Interviewer: One isoleucine stands out on this target, a DUF2124 domain-containing protein from Methanobrevibacter, because the starting minibinder closes around it from separate helices.

Target sequence: MEDVSEFKGINGQLVSFKNEVEGADKITFIGSPGVCTPFAELLSYAVRNKENHFIPLLDIDDAHQFEFKPYGMVLKDEVSNPRDADVVVLLGGLTMPKYEVAFDDLNALIGDVLKEDGKIVGVCFMDMFAKAGWLDKVDFDSVIDASILGVVKK

Starting binder: NSEDDERLNRALRRAARSMLRDLKGVADDDARELARALEELLEENPGDREANDLALEAAIYLHLGIYFDDPEYFELAVELAREVEERRRQ

Predicted starting complex, target first:
């Protein structure tokens, strides 16, 4: 993957994210339930006009939909159907060693969630996907990687 | 421009508060102290979007430093906190 654009700060990352998912109607985030949840709330806020779902780790049966509130996005109490997504967003927290995510299980989950022509978008910090070796194991369409200087890889 | 910007700033601040609140229970004294300092900086600059963006970044890196046990992330969080503090003085 190559760097194709640059951005600064969380606001720049949100603008880049909005651009990468512009054509999508339904987005499903996959991330860690702790640190990824507030970040997914912020990302989904940037595209709050779209249908947004969150899957904690690989538990597709515990997916919940984001609901717009004036103060931000909030996960609804009821379980939702995250399937038939136009975009699957993988959050960098998944790469943490303690979760021991197996690539076969992850790719099977993505295949279950994503539409046939859908996109896989990664959002992370400090090159987390590259450092964990995910760039060779997941067929990302793009990765929005923030650091002191953020880049969009394609 | 102004209403969407204000809502985004509130969403950023909410995310930052949520992340910093989770850090109150961690064992690392330096991490807890930095989290408290970031909360104070966040509350001192409610309308400064750039300061709030930097505070959220600091909170993210602080979490990553704890999660990965990696001092590089902690050092980045400290650097960002200092930058927020310098904006306050202007």
């Amino acid at each position: 993957m190559e760097d194709v654009s640059e951005f600064k700060g969380i606001n720049g990352q949100l603008v880049s994210f909005k651009n990468e998912v512009e054509g999508a109607d339904k987005i499903t985030f996959i991330g860690s339930p702790g640190v990824c949840t507030p970040f997914a709330e912020l990302l989904s806020y940037a595209v709050r006009n779209k249908e947004n779902h969150f899957i904690p780790l690989l538990d597709i049966d515990d997916a919940h939909q984001f609901e717009f509130k004036p103060y931000g996005m909030v996960l609804k109490d009821e379980v939702s159907n995250p399937r038939d997504a136009d975009v699957v967003v993988l959050l960098g927290g998944l790469t943490m060693p303690k979760y021991e995510v197996a690539f076969d299980d992850l790719n099977a989950l993505i295949g279950d969630v994503l539409k046939e022509d859908g996109k896989i978008v990664g959002v992370c910090f400090m090159d987390m996907f590259a450092k964990a070796g995910w760039l060779d194991k997941v067929d990302f369409d793009s990765v929005i990687d923030a650091s002191i200087l953020g880049v969009v890889k394609k | 421009n102004s209403e969407d910007d204000e809502r985004l700033n509130r969403a950023l601040r909410r995310a930052a508060r949520s992340m910093l609140r989770d850090l109150k229970g961690v064992a690392d004294d330096d991490a807890r102290e930095l989290a408290r300092a970031l909360e104070e900086l966040l509350e001192e600059n409610p309308g400064d979007r750039e300061a709030n963006d930097l505070a959220l970044e600091a909170a993210i890196y602080l979490h990553l430093g704890i999660y990965f046990d990696d001092p590089e992330y902690f050092e980045l969080a400290v650097e960002l906190a200092r930058e927020v503090e310098e904006r306050r003085r202007q």

What surrounds that residue?

Designer: It is the target's I10, beside a largely hydrophobic surface that the binder covers mainly with helices 1 and 3. Every structure and binding effect here is a computational prediction, with no experimental measurement behind it.

Interviewer: The first trial makes the binder substitutions L12H, R14I and D53I. L12 rests on target I10 and L42, R14 pairs with target E41, and D53 hydrogen-bonds to the target backbone at I10 and N11. What happens?

Designer: The set is predicted to be deleterious, and no reliable bound arrangement emerges. Isoleucine cannot make either polar interaction, but the blame cannot be apportioned.

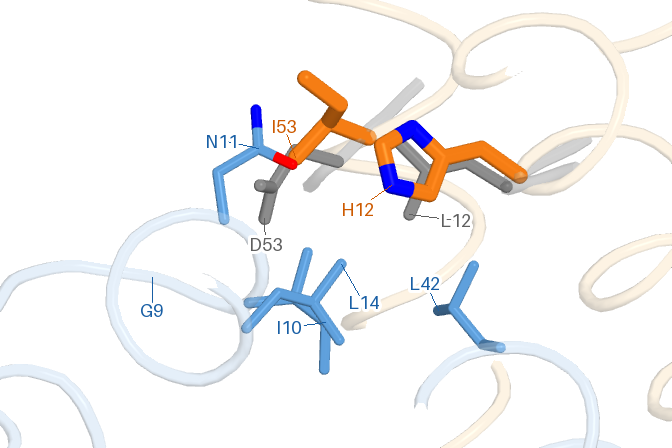
L12H and D53I near target I10, N11 and L42, with old side chains gray, new ones orange and target residues blue. The close-ups each come from a single predicted structure, whose polar contacts are dashed; only those that persist from model to model count as bonds in the text.

Interviewer: What about R7Q with F68M? R7 only grazes target Y45, while the binder's F68 lies against target M96, P97 and M128.

Designer: This pair is predicted to be beneficial and becomes the incumbent, the best design so far. Q7 hydrogen-bonds to target Y45, while M68 keeps M96 and P97. The new bond may help, though neither substitution is tested alone.

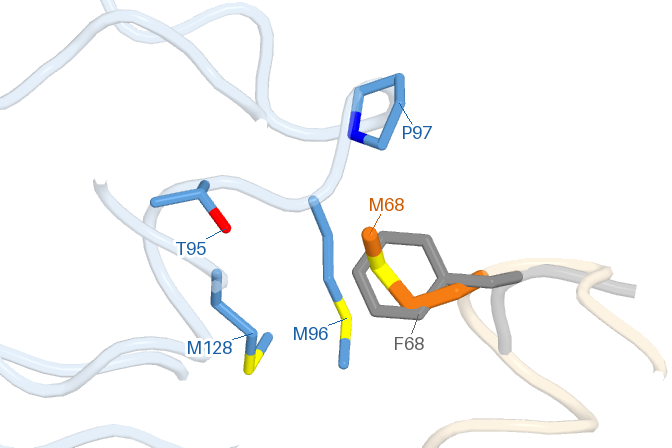
F68M beside target M96, P97 and M128.

Interviewer: Next come R14I, L56Y and Y73V. Besides its salt bridge, R14 touches target Y71; L56 meets target I10, and Y73 target M126.

Designer: The prediction is deleterious. Those packing contacts survive and Y56 reaches target L42, but the salt bridge disappears, as does D53's bond to the I10 backbone. Extra packing apparently fails to repay the polar losses.

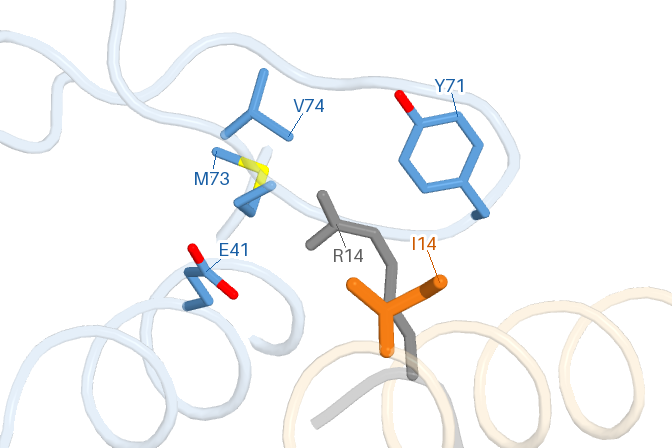
R14I beside target E41 and Y71.

Interviewer: And A15L, Y61I and E72W? A15 sits against target P38 and L42, Y61 covers target F125 and M126, and E72 hardly reaches the target.

Designer: Together they are predicted to be strongly deleterious. L15 keeps alanine's partners and W72 reaches target M126, but I61 leaves F125 and only brushes M126. Binder S18 and M19 also lose contacts, so the larger leucine may be displacing helix 1.

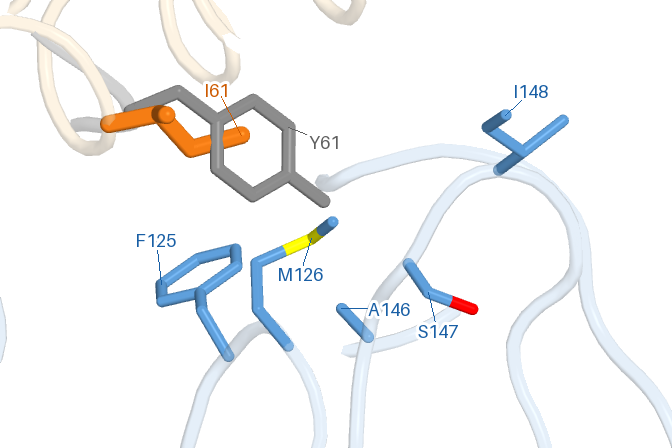
Y61I near target F125 and M126.

Interviewer: Suppose R14L accompanies L64D, where L64 nestles against target F125 and M128?

Designer: A strongly deleterious effect is predicted, with no dependable placement of the binder. Putting a carboxylate against hydrophobic residues is probably costly, and leucine cannot pair with target E41.

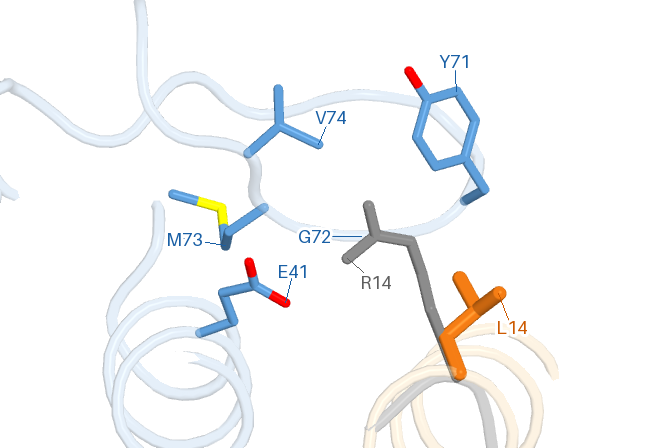
R14L near target E41 and Y71.

Interviewer: How about D4E and R14H? D4 forms a salt bridge with target R48, as R14 does with E41.

Designer: They are predicted to be deleterious. Both bridges vanish, although E4 keeps its charge and H14 still touches target Y71. Histidine is shorter than arginine and mostly uncharged, so it likely makes a poor partner for glutamate.

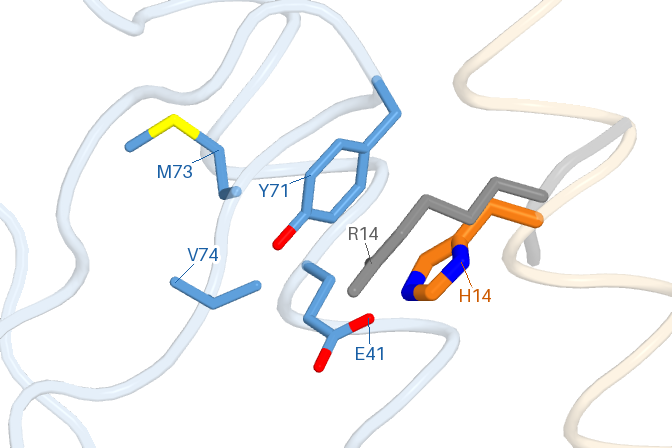
R14H beside target E41 and Y71.

Interviewer: D22L comes alone. The aspartate just skims target G34.

Designer: That substitution is predicted to be beneficial and carries forward. L22 settles onto G34, and binder Y73 gains a hydrogen bond to target K131. Glycine leaves its backbone exposed, which plausibly suits a nonpolar cover better than a charge.

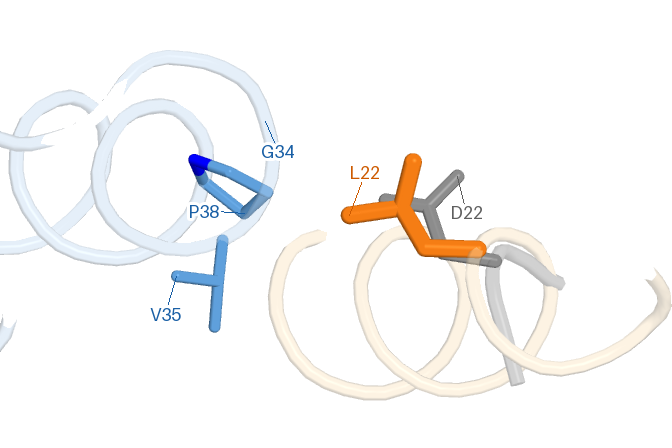
D22L near target G34, V35 and P38.

Interviewer: Then L56V, Y67D and M68Y. L56 touches target I10, Y67 spans target V35, M96 and K98, and M68 meets target M96 and P97.

Designer: The trio is predicted to be beneficial, giving a new incumbent. V56 retains I10, D67 forms a salt bridge with K98, and Y68 lies on M96 and M128. Charge pairing and aromatic packing could both contribute.

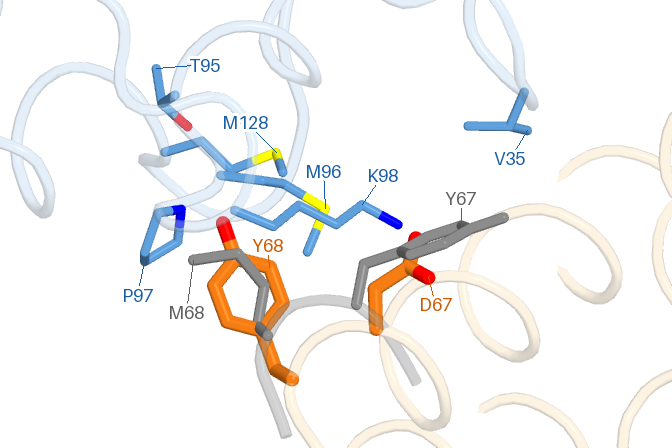
Y67D and M68Y near target M96, K98 and M128.

Interviewer: What does L12M do by itself, given leucine's contacts with target I10 and L42?

Designer: It is predicted to be roughly neutral, so the incumbent stays. Methionine keeps both and adds target N11, suggesting that either hydrophobic side chain fits.

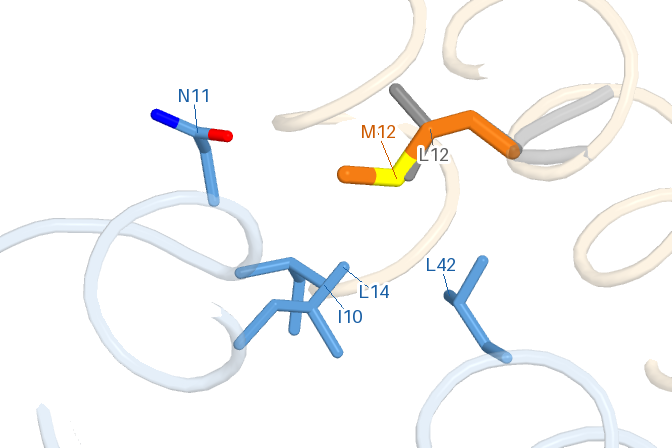
L12M among target I10, N11 and L42.

Interviewer: Consider D53N and E79L. D53 bonds to the backbone of target I10 and N11, and E79 pairs with target K153.

Designer: Here the predicted effect is deleterious. N53 scarcely reaches its former partners, and L79 has no lasting target contact. Aspartate probably accepts backbone NH bonds better than asparagine, though the lost salt bridge may also matter.

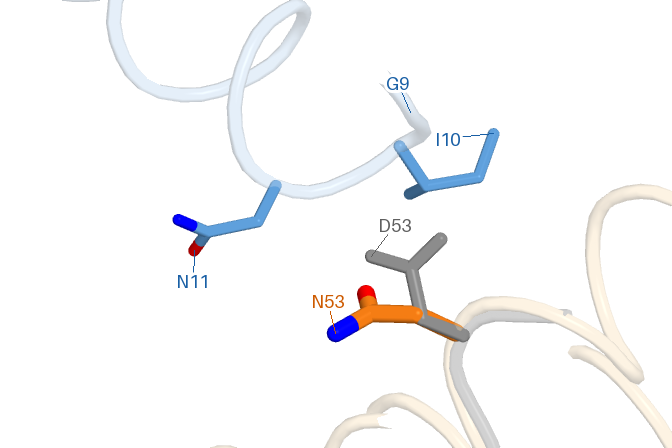
D53N beside target G9, I10 and N11.

Interviewer: And Q7R, R14H and L22S? Q7 leans on target Y45 and L22 on target G34, while R14 now also bonds to the backbone of target M73.

Designer: This combination is predicted to be deleterious. R7 brings positive charge near target R48, H14 keeps only Y71, and S22 loses steady contact. Any of these could hurt.

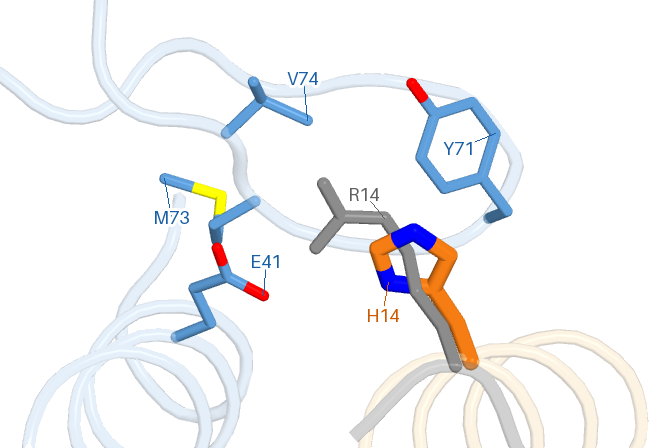
R14H near target E41, Y71 and M73.

Interviewer: What of Q7M, I60W and H63Y? The old residues touch target Y45, F125 and V35, respectively.

Designer: They are predicted to be strongly deleterious, leaving no trustworthy complex to inspect. Larger rings on helix 3 may crowd the interface, but that is conjecture.

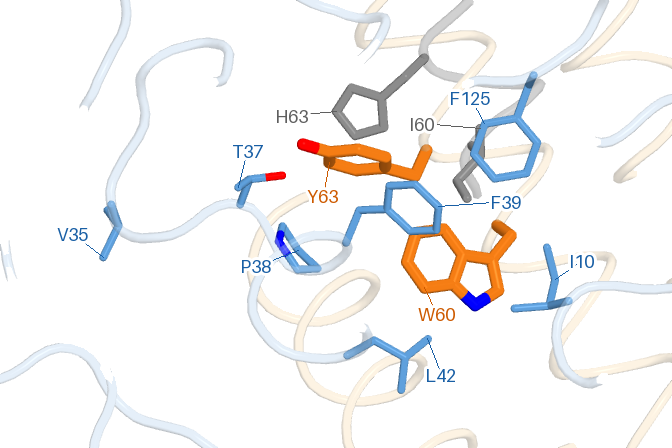
I60W and H63Y near target V35, F39 and F125.

Interviewer: L12M returns with H63N. L12 still meets target I10 and L42, and H63 target V35.

Designer: The pairing is predicted to be beneficial, and both are kept. M12 again adds target N11, N63 stays on V35, and binder L22 now reaches V35 too. Since L12M alone looks neutral, H63N seems responsible, by itself or jointly with methionine. Its smaller size may ease the fit.

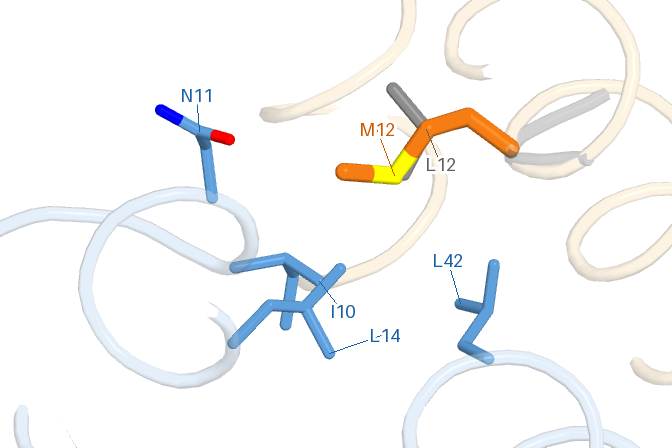
L12M near target I10, N11 and L42.

Interviewer: How do E57Y and I60F fare? E57 lies along target I10, and I60 against target F39 and F125.

Designer: The outcome is predicted to be strongly deleterious. Yet Y57 gains hydrogen bonds to target Q13 and the G9 backbone, and F60 adds target V35. These contacts don't explain the decline, though strain from bulkier residues might.

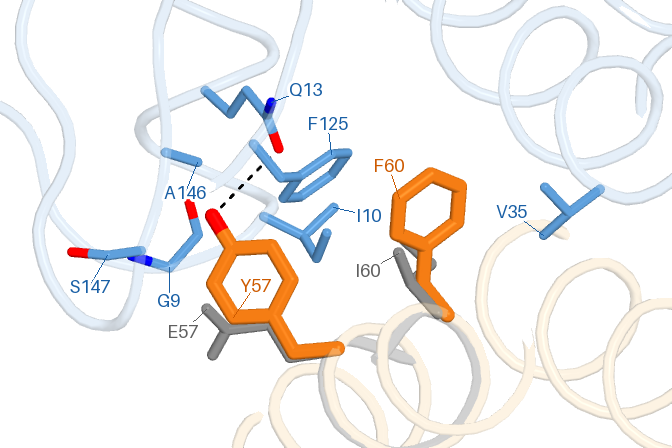
E57Y and I60F near target G9, Q13, V35 and F125.

Interviewer: And A15P with L64I? A15 touches target L42, and L64 target M128.

Designer: For these the prediction is strongly deleterious, although P15 adds target P38 and I64 adds F125. Proline breaks helical hydrogen bonding and isoleucine favors helices less than leucine, so the trouble may lie within the binder.

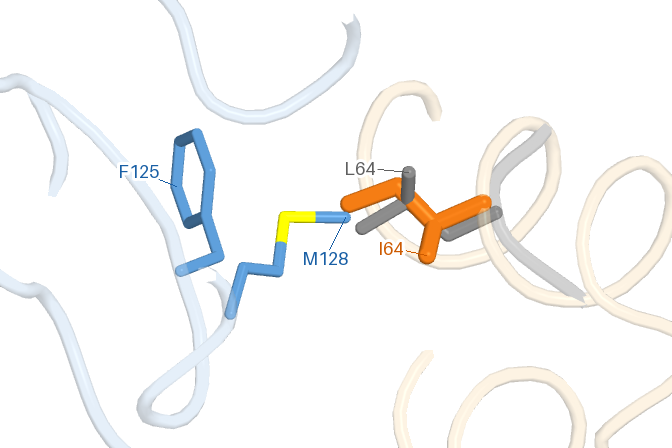
L64I beside target F125 and M128.

Interviewer: Which design comes out best overall?

Designer: The incumbent carrying R7Q, L12M, D22L, L56V, H63N, Y67D and F68Y, the last by way of methionine. It is predicted to be far better than the start, with a confidently modelled interface.

Final binder: NSEDDEQLNRAMRRAARSMLRLLKGVADDDARELARALEELLEENPGDREANDLAVEAAIYLNLGIDYDDPEYFELAVELAREVEERRRQ

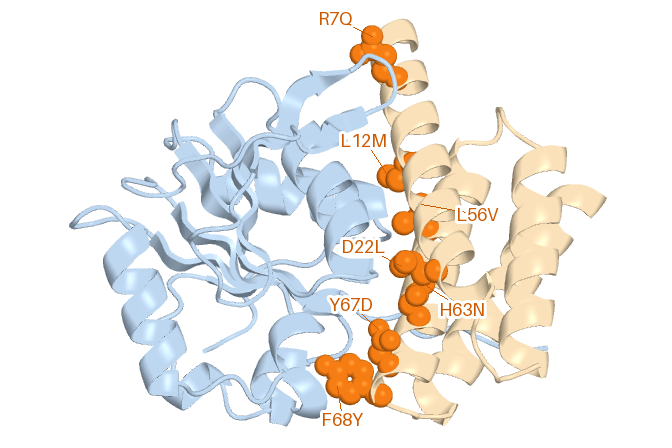
The final complex, with the target pale blue, the binder pale orange and side chains that differ from the start as orange spheres.

Interviewer: So what does this target want from a binder?

Designer: The predictions favor hydrophobic coverage held by well-placed polar residues. Keep binder R14 for target E41 and binder D53 for the backbone at target I10 and N11. Every trial replacing either fares worse, though always alongside other substitutions.

On helix 1, they favor glutamine at 7 near target Y45, leucine or methionine at 12, a small alanine at 15, and leucine at 22 over target G34 and V35. On helix 3, I60, Y61, L64 and Y68 cover target F39, F125, M126 and M128, with compact residues at 56 and 63. D67 fits near target K98, although that salt bridge is absent from the final model.

The predictions argue against large rings at binder positions 57, 60 and 63, charge at 64, and proline within helix 1. Additional contacts alone do not promise better predicted binding.